The target is an anti-sigma factor antagonist from Oceanotoga, possibly a single domain of that protein.

Target sequence: MKCEYEQKLDNKVLLVKISGDFDVYFHKQIKDDLNTAIEREGSRYIILDFKNLNYIDSSGLGSLISLIKNTSSLSKKLCIISPKSNILKIFALTKLDQVLTIFKDYEEALKSYELN

Starting nanobody, numbered sequentially along the chain: QVQLVESGGGSVQAGGSLRLSCAASGQTSSIYTTGWFRQAPGKEREGVAALRWSDGKTYYADSVKGRFTVSLDNAKNTVYLQMNSLKPEDTALYYCAATMFKGAVTIDPEYYPYWGQGTQVTVSA

All structures and binding effects described here are computed, not measured, and may be mistaken.

## Round 1: positions 110, 111 and 114

Three swaps are made in the binder's CDR3 loop: E to A at position 110, Y to S at 111 and Y to A at 114. Predicted affinity falls. The swaps remove a negative charge and two aromatic rings, but neither the starting design nor the variant can be placed reliably on the target, so the loss cannot be traced to a contact.

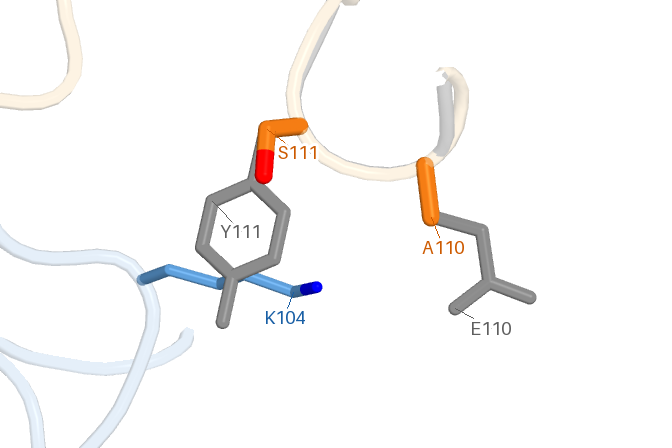
The swaps E to A at 110 and Y to S at 111 near target K104, with the old binder laid onto the new pose, old side chains in gray, new ones in orange and target residues in blue. In every panel, a dashed line is a polar contact in that particular model; the description keeps to bonds found in a majority of the models.

## Round 2: positions 59, 113 and 114

Changing Y to L at position 59 in CDR2, with P to L at 113 and Y to F at 114 in CDR3, is predicted to weaken binding. The variant loses two hydroxyl groups and a proline's backbone constraint. Its placement remains uncertain, and the three effects cannot be separated.

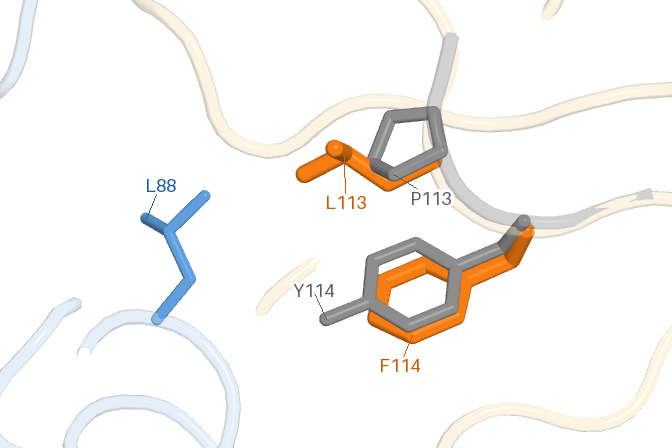
The swaps P to L at 113 and Y to F at 114 near target L88, with the old binder laid onto the new pose.

## Round 3: positions 57, 59 and 100

This round combines K to T at position 57 and Y to R at 59, both in CDR2, with M to V at 100 in CDR3. Predicted affinity drops below that of the starting design. A positive charge moves along CDR2 and a flexible methionine becomes short and branched, but there is no dependable model of the complex to show which matters.

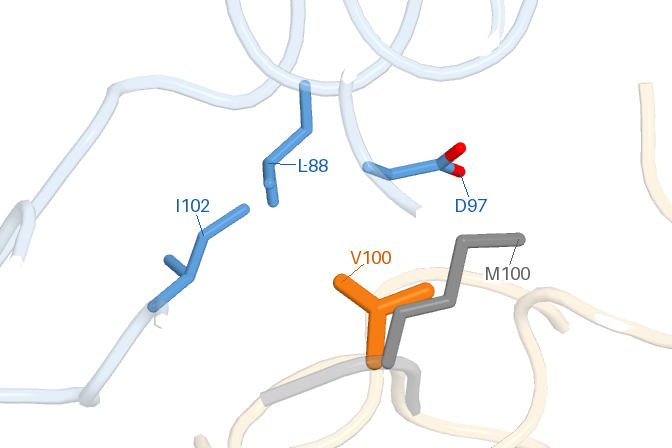
The swap M to V at 100 with target L88, D97 and I102, the old binder laid onto the new pose.

## Round 4: position 101

A single CDR3 swap, F to W at position 101, is predicted to weaken binding. Tryptophan keeps the aromatic character while adding bulk and a polar NH group. The larger ring may be harder to accommodate, although the binding geometry is too uncertain to confirm this.

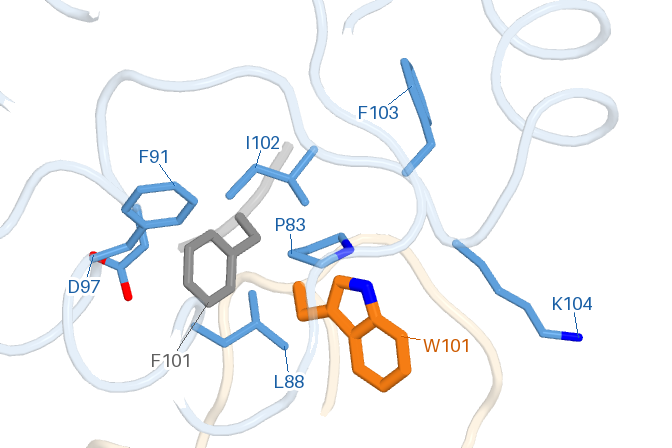
The swap F to W at 101 among target residues including L88, F91, D97 and I102.

## Round 5: position 59

With Y to Q at position 59 alone, predicted affinity falls. Glutamine can still form hydrogen bonds but lacks the flat ring. Every variant that replaces this CDR2 tyrosine has fared worse, though only this one isolates the position, and no reliable contacts explain the result.

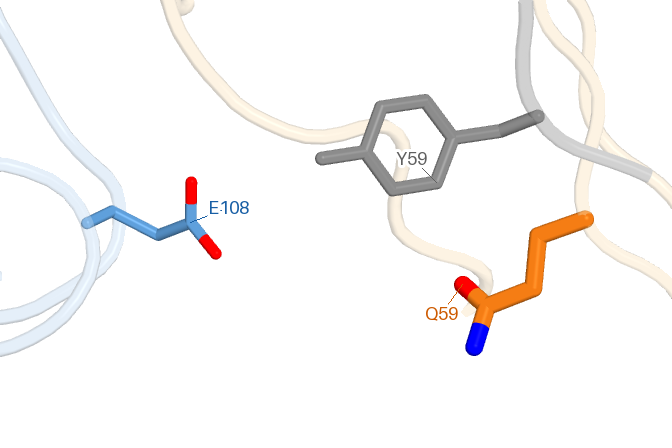
The swap Y to Q at 59 with target E108.

## Round 6: position 111

Swapping Y to L at position 111 in CDR3 lowers predicted affinity. Leucine keeps a hydrophobic side chain without the ring or hydroxyl. The binder's location on the target is still unresolved, so the result only suggests that hydrophobicity is not enough here.

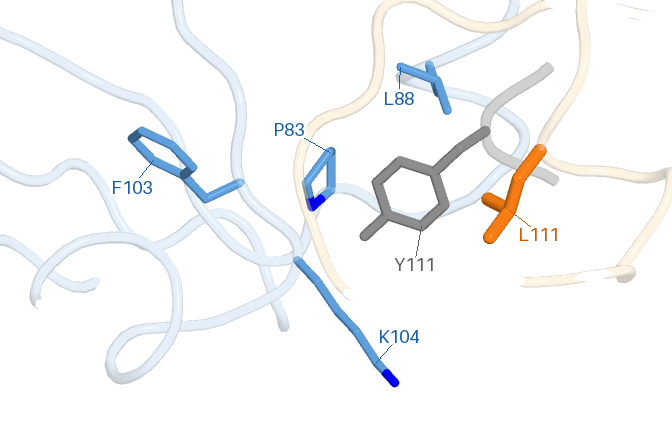
The swap Y to L at 111 with target P83, L88, F103 and K104.

## Round 7: position 111

The swap Y to V at position 111 is also predicted to weaken binding. Valine is shorter than leucine and branches closer to the backbone. Together the two results suggest a preference for tyrosine's size or aromatic surface, an inference made without a trustworthy pose.

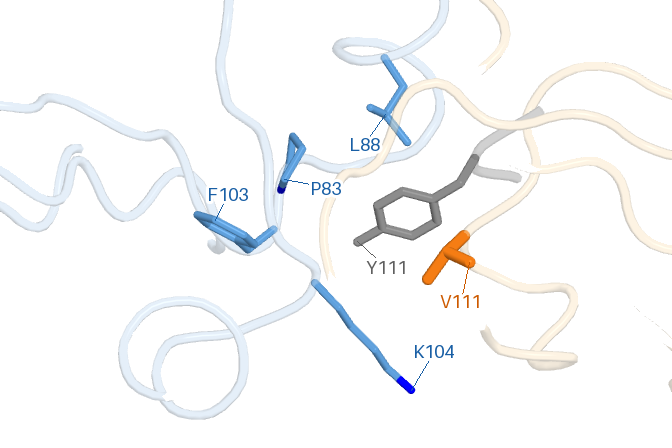
The swap Y to V at 111 with target P83, L88, F103 and K104.

## Round 8: position 100

Predicted affinity falls with M to G at position 100. Glycine removes the side chain and frees the CDR3 backbone, which could cost either packing or loop order. The models are too uncertain to distinguish these, and the starting design remains the best design so far.

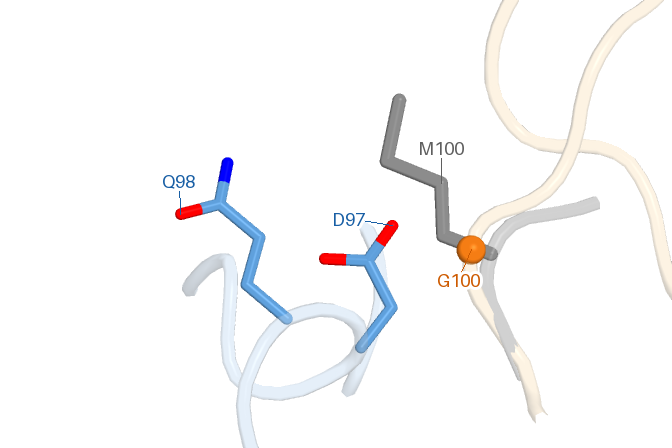
The swap M to G at 100 with target D97 and Q98.

## Round 9: position 106

The CDR3 swap T to N at position 106 is predicted to strengthen binding. The binder now settles into a credible pose, in which its N106 only grazes target E108. That contact seems too slight to explain the gain, and asparagine may instead favor a loop shape that suits the target.

In this pose, binder F101 rests against target L88, F91, D97 and I102 and forms a backbone hydrogen bond with D97. Binder K102 makes backbone hydrogen bonds with target L100 and I102, much like a strand pairing with the edge of a sheet. N106 is carried forward.

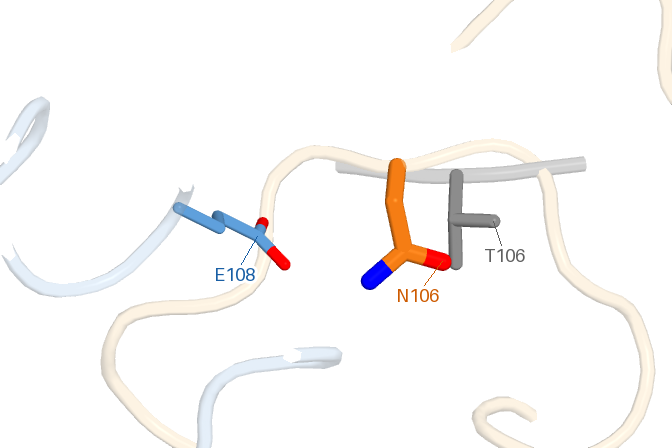
The swap T to N at 106 with target E108.

## Round 10: positions 101, 103 and 106

Three CDR3 swaps come together: F to S at position 101, G to Y at 103 and N to G at 106. Predicted affinity falls sharply, and the defined pose is lost. Serine cannot reproduce the ring's packing against target L88, F91 and I102. Tyrosine adds bulk where binder G103 lightly contacts target T101, I102 and F103, and the helpful asparagine is gone. Any of these could contribute.

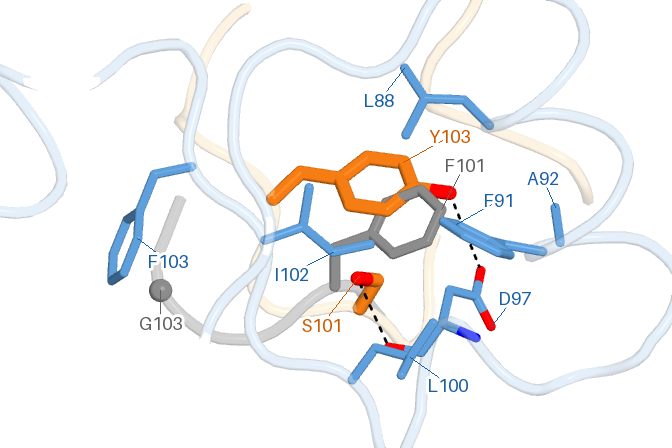
The swaps F to S at 101 and G to Y at 103 among target residues including L88, F91, D97, I102 and F103.

## Round 11: positions 30, 101 and 103

Combining S to Q at position 30 in CDR1 with F to P at 101 and G to S at 103 is predicted to weaken binding greatly. The binder again has no settled placement. Its S30 previously lay against target Q98, and its G103 sat next to the target's strand. Proline at 101 lacks both the aromatic ring and a backbone NH, so it could disturb packing and the hydrogen bond with target D97. No swap is isolated, however.

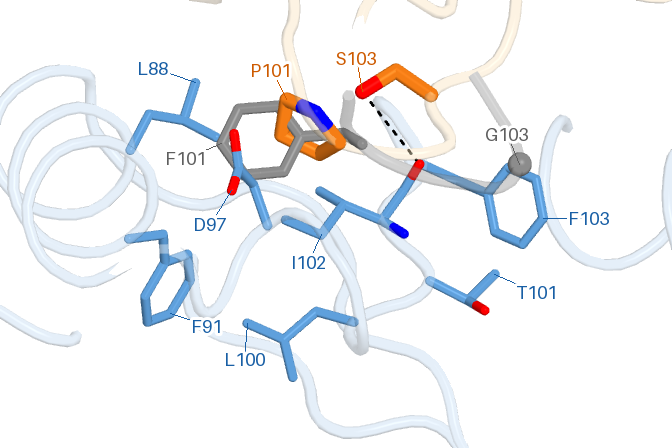
The swaps F to P at 101 and G to S at 103 among target residues including L88, F91, D97, T101 and I102.

## Round 12: position 110

Predicted affinity rises with E to D at position 110 in CDR3. The glutamate only brushes target S85 and L88, whereas the aspartate packs against S85. The shorter side chain keeps the charge and may fit more neatly beside this small polar residue. Binder S30 loses its contact with target Q98, but the net effect is favorable, and D110 joins N106 in the best design so far.

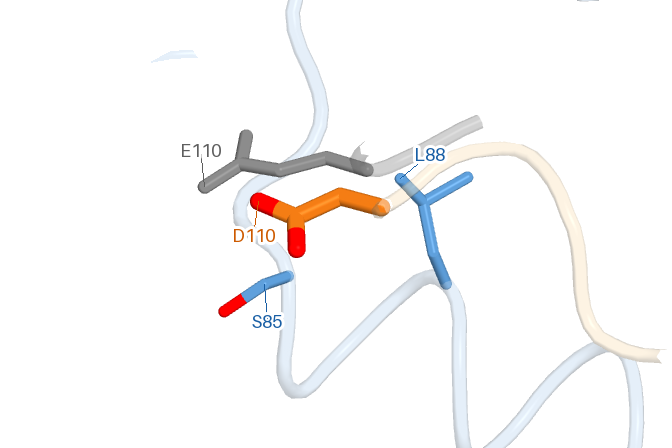
The swap E to D at 110 with target S85 and L88.

## Round 13: position 113

On its own, P to Y at position 113 causes a large fall in predicted affinity. The proline packs against target A92 in a helix, and with tyrosine the complex no longer has a reliable pose. Added bulk or a looser backbone may unsettle CDR3 in this sequence, but the contacts do not establish a cause.

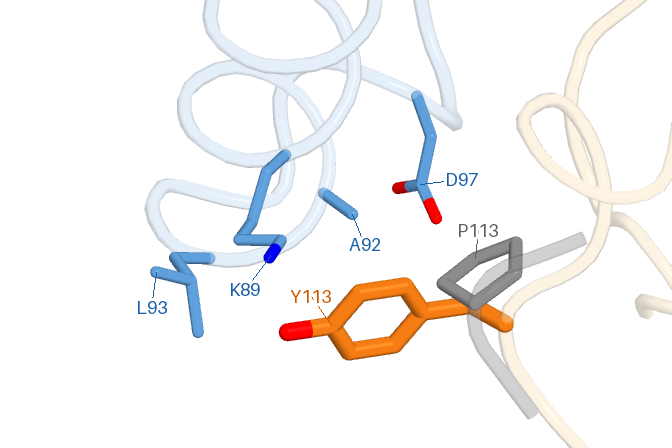
The swap P to Y at 113 with target K89, A92, L93 and D97.

## Round 14: position 102

Swapping K to R at position 102 leaves predicted affinity essentially unchanged. Both residues make backbone hydrogen bonds with target L100 and I102 and pack against T101. This is consistent with their shared chemistry, as either offers a long, positively charged side chain. The best design so far keeps lysine.

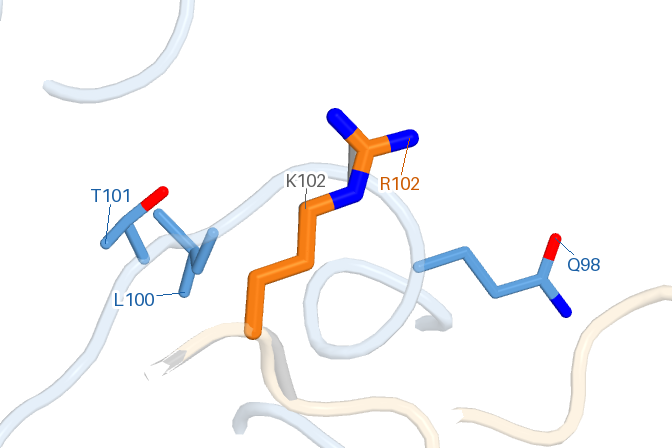
The swap K to R at 102 with target Q98, L100 and T101.

## Round 15: positions 99, 102 and 113

This round joins T to R at position 99, K to R at 102 and P to Y at 113, all in CDR3. The combination is predicted to strengthen binding. Binder R102 keeps the lysine's contacts and adds a hydrogen bond to the backbone of target Q98. Binder Y113 covers target L93 as well as A92, while binder F101 loses contact with target F91.

Position 99 has no persistent target contact before or after. Since R102 alone is neutral and Y113 alone is strongly unfavorable, the swaps appear to depend on one another. R99 may act through the loop's shape, but it is never tested alone. All three are carried forward.

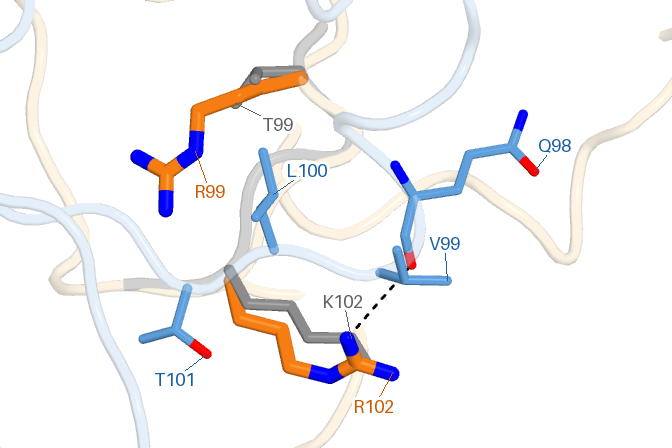
The swaps K to R at 102 and T to R at 99 with target Q98, V99, L100 and T101.

## Round 16: position 102

With R to S at position 102, predicted affinity falls steeply. The arginine bonds to the backbone of target Q98, L100 and I102 and packs against T101, whereas the serine variant cannot be placed with confidence. Serine could in principle make the same backbone-to-backbone bonds. The loss therefore suggests that the side chain's length or charge, shared by lysine and arginine, helps hold the pairing together.

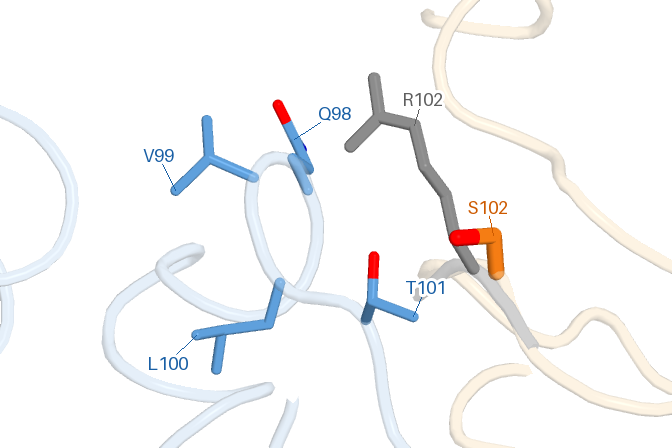
The swap R to S at 102 with target Q98, V99, L100 and T101, the variant laid onto the earlier design's pose.

## Round 17: position 113

The swap Y to S at position 113 makes little difference to predicted affinity. Serine retains only a faint contact with target A92 and none with L93. The tyrosine's wider packing thus appears to add little and is unlikely to explain the gain in round 15. The best design so far keeps Y113.

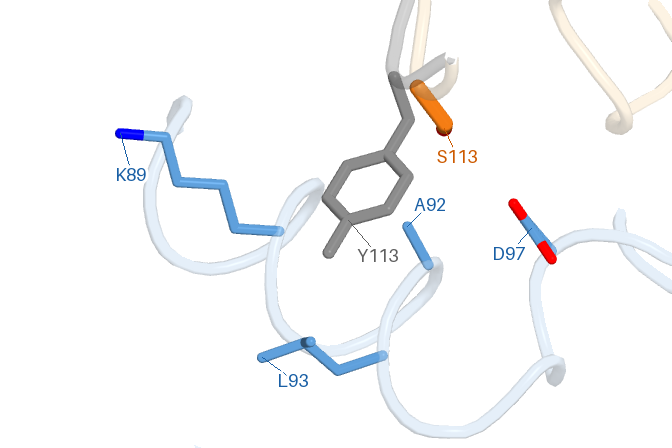
The swap Y to S at 113 with target K89, A92, L93 and D97.

## The resulting design and the target's preferences

The best design overall comes from round 15. It carries T to R at position 99, K to R at 102, T to N at 106, E to D at 110 and P to Y at 113. Its predicted affinity is far above that of the start, and its interface is modelled with moderate confidence.

Final sequence: QVQLVESGGGSVQAGGSLRLSCAASGQTSSIYTTGWFRQAPGKEREGVAALRWSDGKTYYADSVKGRFTVSLDNAKNTVYLQMNSLKPEDTALYYCAARMFRGAVNIDPDYYYYWGQGTQVTVSA

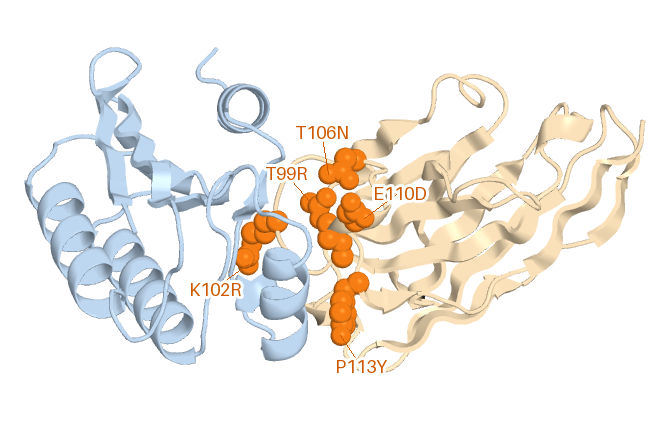
The whole final complex, with the target in pale blue, the binder in pale orange and side chains that differ from the start as orange spheres.

The predictions favor a CDR3 that pairs with the target's backbone at L100 and I102 while covering the neighboring helical surface. Binder position 102 needs a long, basic side chain to lie against target T101, and arginine can also bond to the backbone of Q98. Phenylalanine is favored at binder position 101, against target L88, D97 and I102, with methionine at 100 against D97 and Q98 and tyrosine at 111 against L88. Binder S30 and A104 also contact target Q98 and E108, respectively, though their value is not tested separately.

Asparagine at binder position 106 and aspartate at 110 each improve predicted binding, although neither is a prominent contact in the final model. Position 113 accepts tyrosine or serine once R99 and R102 are present.

The predictions argue against serine at 102 and against tyrosine at 113 without its accompanying swaps. With less certainty, they disfavor tryptophan at 101, glycine at 100, smaller aliphatic residues at 111 and glutamine at 59. Replacing F101 and G103 is also best avoided, although the large predicted losses there come only from combined swaps.